# Nanobody design against a COX assembly mitochondrial protein

Target, a COX assembly mitochondrial protein from Pucciniomycotina (possibly one domain of it): METLSRREEEVLRKSLKSDALKTCDPVVRDFAQCTEGRTVSIVWTCRKPLRAMQDCLRIHMSQDVVDQAKVDFLARRKASAQGAQPVISQAQMPSA

Starting nanobody, numbered sequentially along the chain: EVQLVESGGGLVQAGGSLRLSCVASGITISNSPLAWYRQPPGNERDWVATINGGRTIYADSVKGRFTVSRDNAKNTLYLQMNSLEPEDTATYYCWDLDNKIWGQGTLVTVSS

Here is the predicted structure of the unmutated complex.
Amino acid sequence: METLSRREEEVLRKSLKSDALKTCDPVVRDFAQCTEGRTVSIVWTCRKPLRAMQDCLRIHMSQDVVDQAKVDFLARRKASAQGAQPVISQAQMPSA
Amino acid sequence: EVQLVESGGGLVQAGGSLRLSCVASGITISNSPLAWYRQPPGNERDWVATINGGRTIYADSVKGRFTVSRDNAKNTLYLQMNSLEPEDTATYYCWDLDNKIWGQGTLVTVSS
């Protein structure tokens, strides 16, 4: 079965969030710069840089990106298990 | 020293194709997360596409028409642009996610 553990999913989601913030940094900065010194109507006045930032972040947090990352993670885990673990000594321990 | 140099821009008719190149130095393309950005004349810059490890991610406006690839031997990132539309007119830039470095940009003009 191709599923991630809770810990694996947590690590993956943190990684994707970090990647999104790095990838979208230019448009996040553009929005932040537009908001400098403004207290009213930021959403309207900074509408274009806001949209650019939102579109970038939305795509990087989308279910499609998460699904692709899960597929990639599972492929790497499967390859590692097939090449890296010749013996599983814990499987031979007697049960109590 | 990290450097990114874009090239391949020019004038193209709507429906045409163009391939942009981003030659890197000071980093190894295969190990580096990179993105393409564009800035239309007189407008804010927009994210276009990202390549990070084995993942490629595209903005909705270009998905299905643009493809990112790399040539590790030449340390070069490519952006293949097909079915170009006038809305794709912009200066296109590489962005290095980790080092936060831009290239100089290459202008693409799509005429109708």

All structures and outcomes here are computed rather than measured, and real binding may differ.

1. The swap D98Q, in CDR3, is predicted to be beneficial. The binder's Asp98 forms a salt bridge with the target's Lys22, and Gln98 replaces it with a hydrogen bond, so a neutral polar partner appears sufficient. The binder's Thr50 also gains packing against the target's His60. Gln98 is carried forward.

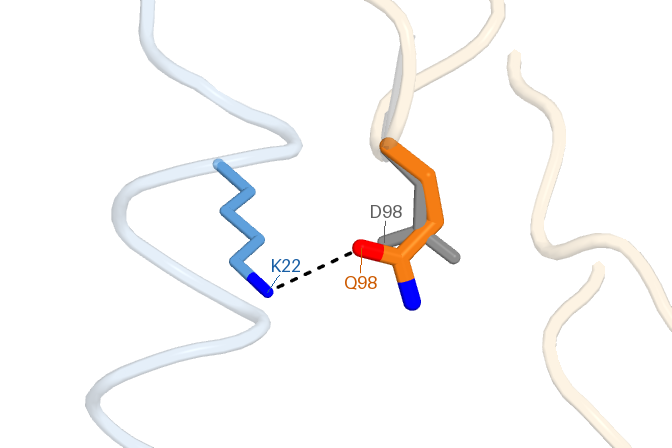
D98Q beside the target's Lys22, with the old binder laid onto the new pose (old side chain gray, new one orange, target residues blue). Only one of the repeated predictions is pictured each time, with dashes for its possible hydrogen bonds; the text counts only contacts that most of the models share.

2. T56I, in CDR2, is predicted to be neutral. Thr56 only grazes the target's Gln68 and Ile56 has no consistent partner, so the greasier side chain seems to add little. The binder's Thr50 and Arg55 lose packing against the target's His60 and Ala69, respectively. The swap is not kept.

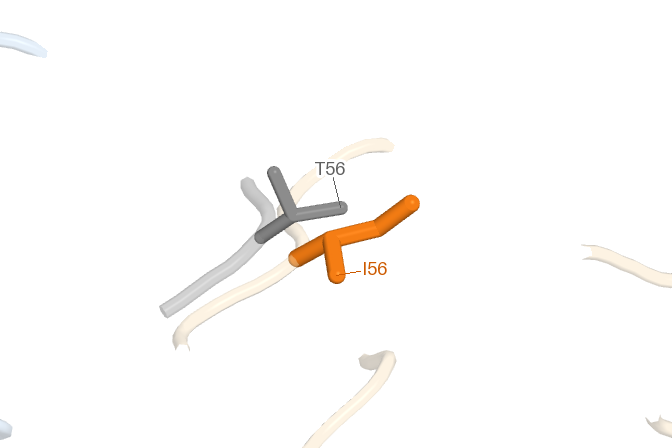
T56I, with no target residue near enough to draw.

3. R55Y, also in CDR2, ranks worse than the best design so far. Tyrosine preserves the arginine's packing against the target's Gln68 and Ala69 but cannot form its salt bridge with Asp19, a likely reason for the decline. The binder's Thr50 again loses packing against the target's His60.

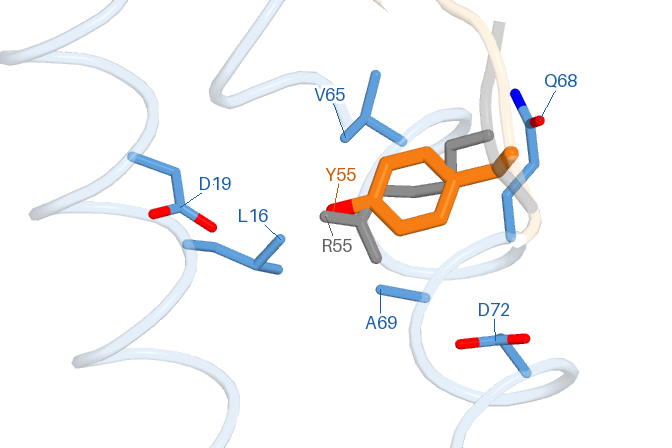
R55Y among the target's Leu16, Asp19, Val65, Gln68, Ala69 and Asp72.

4. T50M and R55E in CDR2, with K100Y in CDR3, are predicted to be strongly deleterious. No reliable complex emerges, so blame cannot be assigned. Methionine lacks the hydroxyl with which Thr50 can bond to the target's His60, glutamate may repel the target's Asp19, and tyrosine removes a positive charge near the target's Arg29.

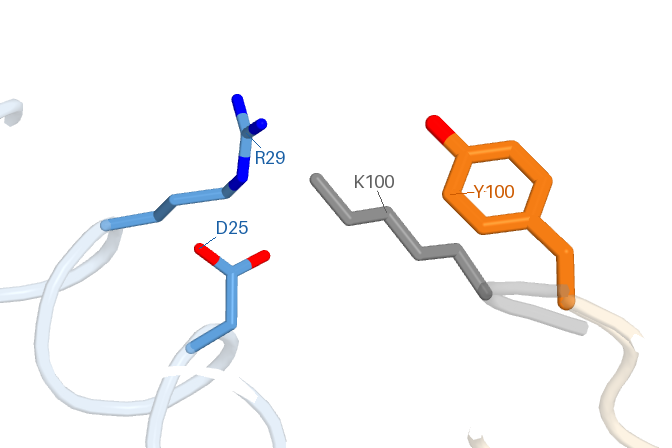
K100Y near the target's Asp25 and Arg29, with the variant laid onto the earlier pose.

5. The CDR2 combination G54R, R55Y and T56I is superior by the score. Gly54 only brushes the target's Asp72, whereas Arg54 lies against Leu16 and Asp72, hydrogen-bonds to Ser15 and takes over the salt bridge with Asp19. Tyr55 rests on the target's Leu16, Val65 and Gln68, and the backbone of Ile56 bonds to Gln68. Elsewhere, the binder's Ile57 gains contact with the target's Ile59, while Asn52 loses its bond to Asp19.

Neither R55Y nor T56I helps alone, so the gain plausibly needs Arg54, perhaps because it supplies the charge that Tyr55 gives up. G54R is not tested alone, however. All three swaps are carried forward.

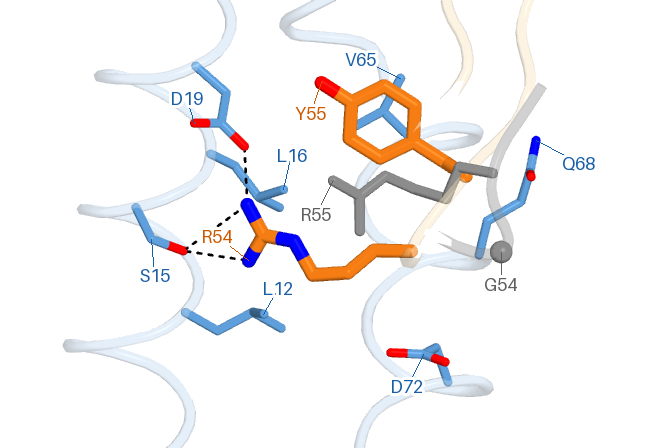
G54R and R55Y among the target's Leu12, Ser15, Leu16, Asp19, Val65, Gln68 and Asp72.

6. T50V, I57L and A59L, all in CDR2, are expected to hurt badly, and the model cannot place the binder with confidence. Valine resembles Thr50 in shape but cannot hydrogen-bond to the target's His60. Leu57 reshapes a side chain fitted against the target's Ile59, His60 and Val65, and Leu59 adds bulk where alanine scarcely reaches the target. Any of these could be responsible.

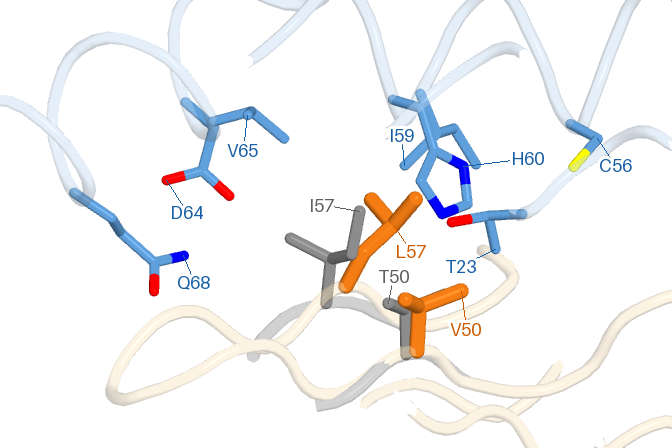
T50V and I57L near the target's Thr23, Ile59, His60 and Val65, with the variant laid onto the earlier pose.

7. K100L, in CDR3, ranks far worse and leaves no dependable pose. Lys100 sits near the target's Arg29, so removing its charge might seem to relieve repulsion. That contact does not explain the result, and an apparently unfavorable neighbor is evidently a poor guide to a residue's value.

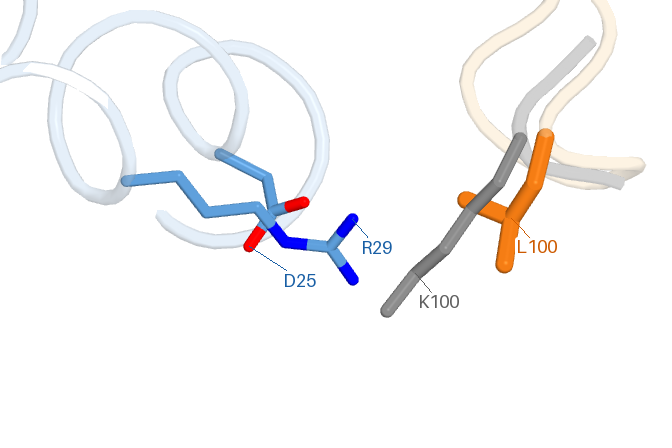
K100L near the target's Asp25 and Arg29, with the variant laid onto the earlier pose.

8. R54V, in CDR2, is predicted to be very harmful. Valine still touches the target's Asp72 but loses the arginine's contacts with Ser15, Leu16 and Asp19. A short, nonpolar side chain probably lacks both the reach and the chemistry for this acidic patch.

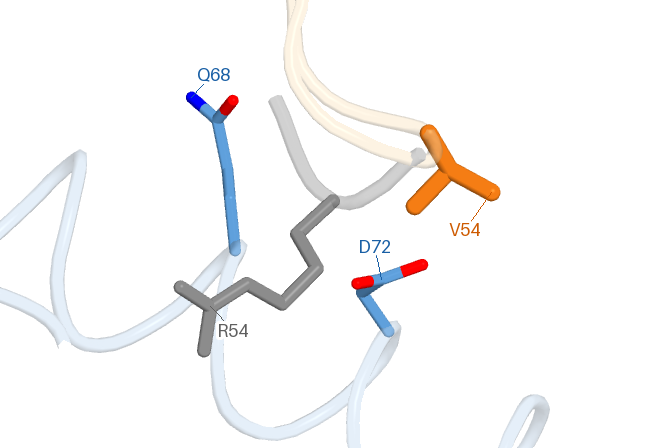
R54V near the target's Gln68 and Asp72, with the old binder laid onto the new pose.

9. R54H is inferior to the best design so far, though by less than R54V. Histidine hydrogen-bonds to the target's Asp72, which may explain the milder loss. Shorter than arginine and mostly uncharged, it also gives up Ser15, Leu16 and Asp19.

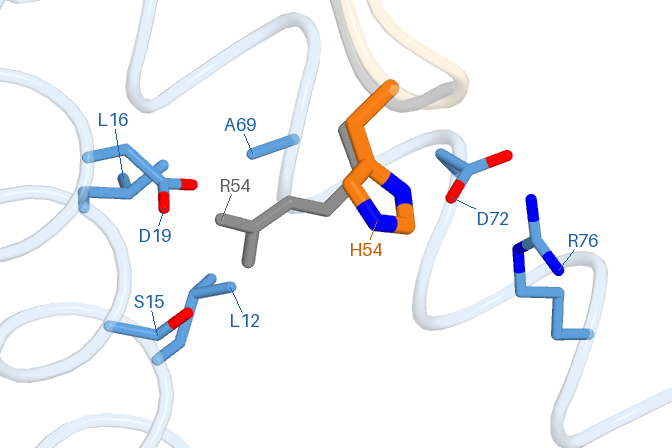
R54H among the target's Ser15, Leu16, Asp19, Asp72 and their neighbors.

10. Y55L, in CDR2, is expected to hurt. Leucine keeps contact with the target's Val65 and Gln68 but misses Leu16. The binder's Arg54 loses its bonds to Ser15 and Asp19, and Ile56 its backbone bond to Gln68, although Asn52 regains Asp19. Tyrosine may therefore help position the surrounding loop.

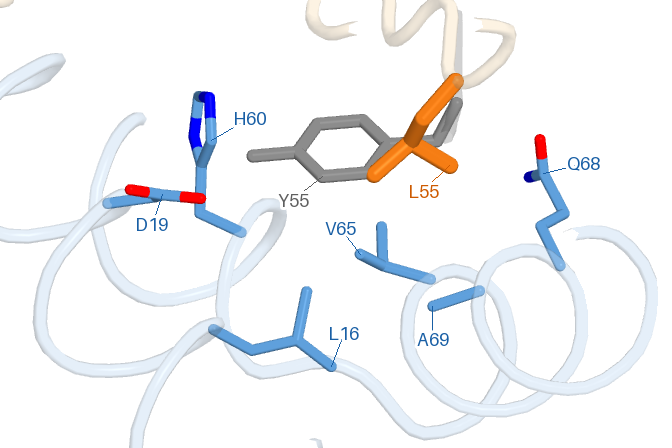
Y55L among the target's Leu16, Asp19, His60, Val65, Gln68 and Ala69.

11. W95N, in CDR3, is predicted to be severely deleterious, with no trustworthy complex. Trp95 lies against the target's Pro26, and aromatic rings make good partners for proline. Small, polar asparagine probably cannot replace that broad surface.

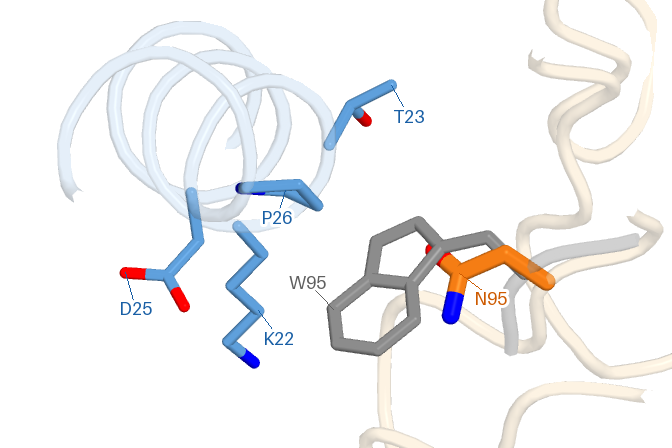
W95N near the target's Lys22, Thr23, Asp25 and Pro26, with the variant laid onto the earlier pose.

12. The CDR2 swaps T50S, G53Y and I56S rank much worse, and the binder adopts a different pose. Ser50 loses the threonine's hydrogen bond and only grazes the target's Ile59 and His60. Tyr53 brushes the target's Lys22 and Thr23, whereas glycine lay near Asp72 and Arg76. Ser56 retains the backbone bond to the target's Gln68, which needs no particular side chain. The individual effects cannot be separated.

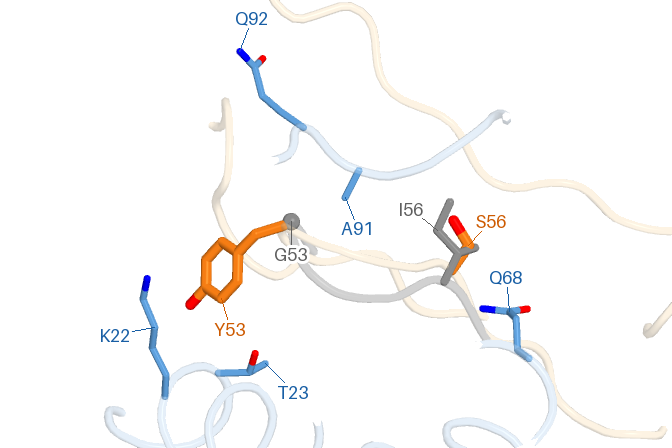
G53Y and I56S with the target's Lys22, Thr23, Gln68, Ala91 and Gln92, the old binder laid onto the new pose.

13. T50W, N52R and R54H, again in CDR2, are far inferior by the score, and the pose becomes uncertain. R54H is already unfavorable alone. In addition, tryptophan may crowd the target's Thr23 and His60, while Arg52 puts a long, charged side chain where asparagine only skims the target's Asp19.

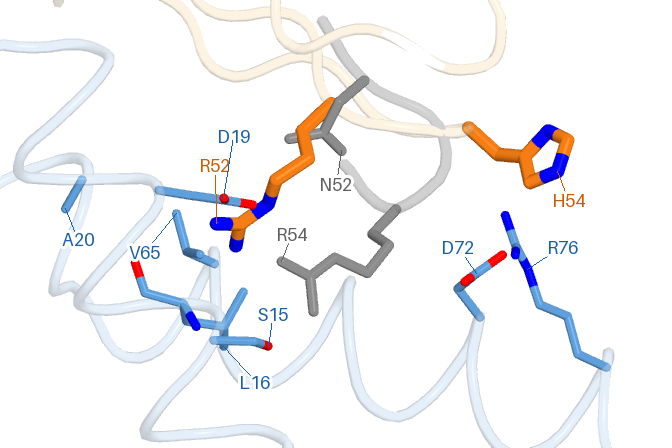
N52R and R54H near the target's Ser15, Leu16, Asp19 and Asp72, with the variant laid onto the earlier pose.

14. R54K, Y55W and A59L, in CDR2, are predicted to be very harmful, yielding no convincing pose. Lysine keeps the charge but lacks arginine's broad hydrogen-bonding group. Tryptophan enlarges the ring that meets the target's Leu16, Val65 and Gln68, and leucine adds bulk near the target's Ile59. These conservative-looking swaps are not isolated, so none can be singled out.

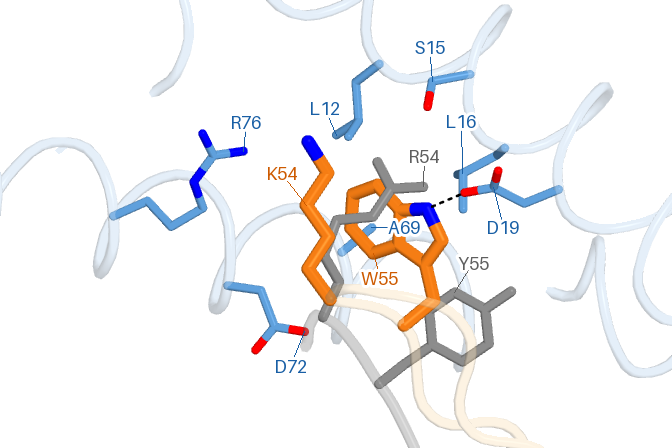
R54K and Y55W among the target's Ser15, Leu16, Asp19, Asp72 and their neighbors.

15. T50Y in CDR2, with W95Q and L97Y in CDR3, ranks far worse, and no reliable arrangement is found. Large rings replace Thr50 and Leu97, which both touch the target's Thr23, while the ring against the target's Pro26 disappears. Crowding, lost packing or both could be at work.

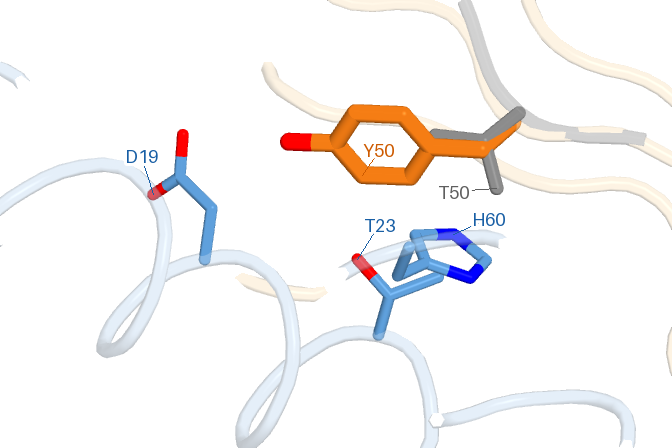
T50Y near the target's Asp19, Thr23 and His60, with the variant laid onto the earlier pose.

16. L97I, in CDR3, is predicted to be helpful and is carried forward. Both side chains lie against the target's Lys22 and Thr23, so the contacts do not explain the gain. Isoleucine's branching nearer the backbone may fit better or steady the loop. In this model, the binder's Tyr55 also reaches the target's His60, while Arg54 keeps Ser15 and Asp72 but no longer engages Leu16 or Asp19.

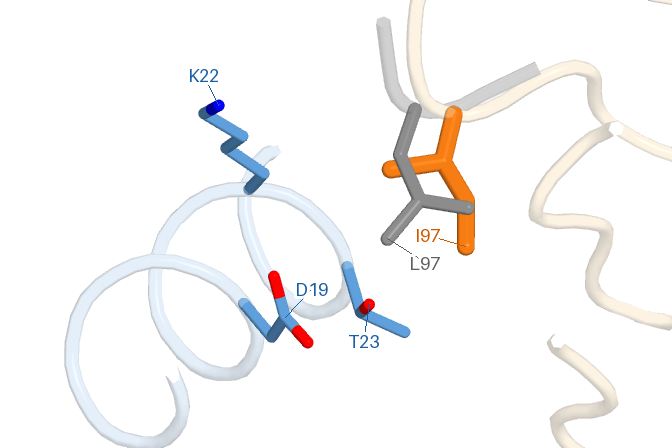
L97I beside the target's Asp19, Lys22 and Thr23.

17. R54F and Y55F in CDR2, with K100R in CDR3, are expected to hurt greatly. Phe54 touches the target's Asp72 but cannot bond to Ser15. Phe55 keeps Val65 and Gln68 but loses Leu16 and His60, and the binder's Ile56 loses its backbone bond to Gln68. Arg100, still near the target's Arg29, gains a salt bridge with Asp25. The CDR2 losses may outweigh that gain, though Arg100 is not tested alone.

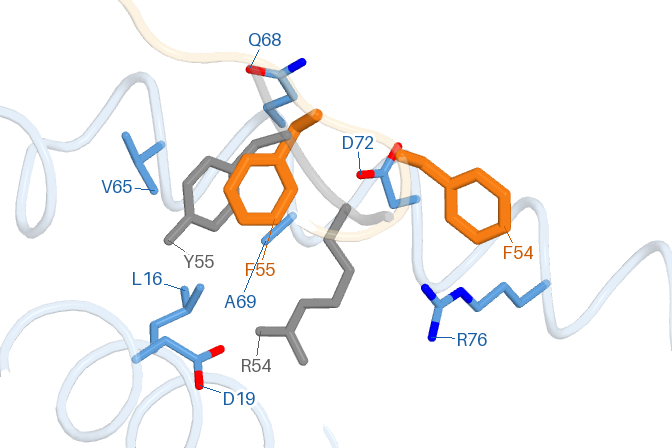
R54F and Y55F among the target's Leu16, Asp19, Val65, Gln68, Asp72 and their neighbors.

18. T50A, in CDR2, is predicted to be strongly deleterious and gives no credible pose. Alanine cannot hydrogen-bond to the target's His60 and offers less surface to Thr23 and His60. Either loss could account for the result.

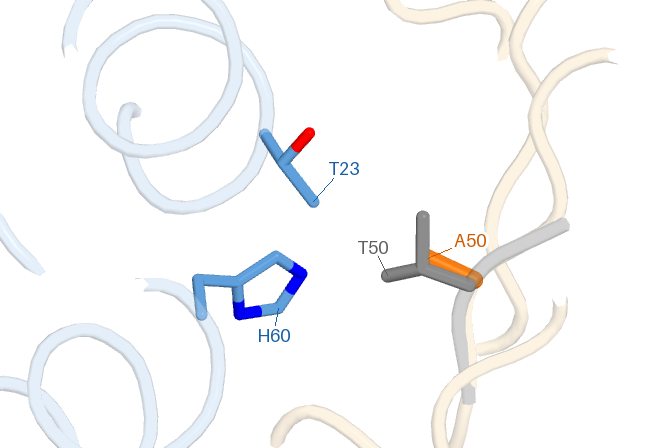
T50A near the target's Thr23 and His60, with the variant laid onto the earlier pose.

19. T50I ranks far worse, likewise without a dependable pose. Isoleucine keeps threonine's branching but is larger and has no hydroxyl. Taken with T50A, this suggests that the site between the target's Thr23 and His60 needs a hydrogen bond, a close match in size, or both.

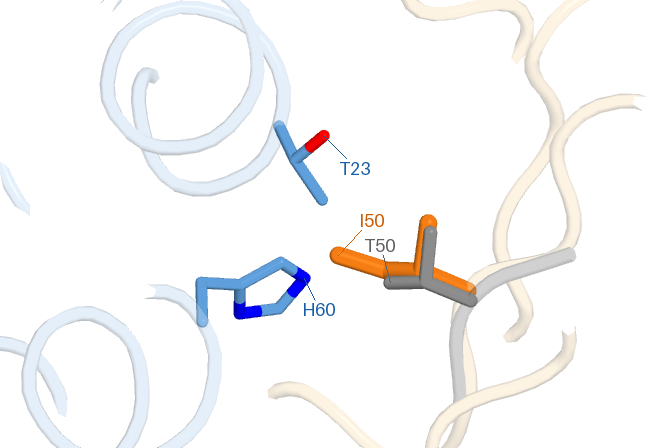
T50I near the target's Thr23 and His60, with the variant laid onto the earlier pose.

The best design overall is design 16, which carries G54R, R55Y, T56I, L97I and D98Q. It ranks far better than the start and has a confidently predicted interface: EVQLVESGGGLVQAGGSLRLSCVASGITISNSPLAWYRQPPGNERDWVATINGRYIIYADSVKGRFTVSRDNAKNTLYLQMNSLEPEDTATYYCWDIQNKIWGQGTLVTVSS

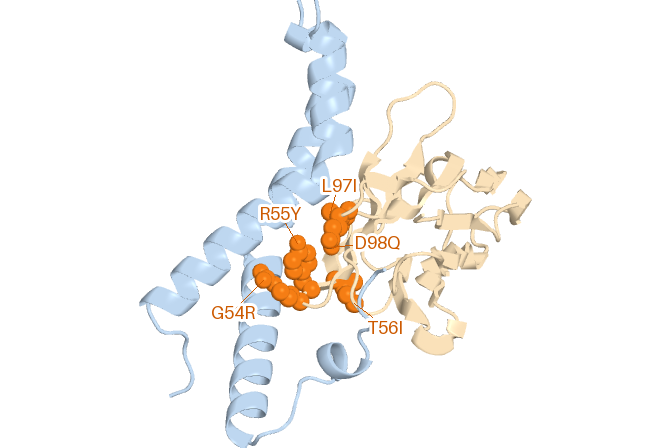
The whole final complex, with the target pale blue, the binder pale orange and the side chains that differ from the start as orange spheres.

In CDR2, the predictions favor Thr50 against the target's Thr23 and His60, long, positive Arg54 reaching Ser15 and Asp72, and, alongside that arginine, Tyr55 over Leu16, His60, Val65 and Gln68. Position 56 binds through its backbone, while nonpolar Ile57 covers the target's Ile59, His60 and Val65. In CDR3, they favor aromatic Trp95 against the target's Pro26, branched Ile97 against Lys22 and Thr23, glutamine over aspartate at 98, and retaining Lys100.

The binder's framework also contributes, although no swap tests it. Tyr37 and Trp102 meet the target's Pro26, and Trp47 lies on Cys56, Ile59 and His60. The binder's Arg45 and Asp60 form salt bridges with the target's Asp30 and Arg58, respectively.

The predictions argue against replacing Thr50, putting a shorter or uncharged residue at 54, trading the rings at 55 and 95 for smaller side chains, or swapping Lys100 for leucine merely to remove a like charge.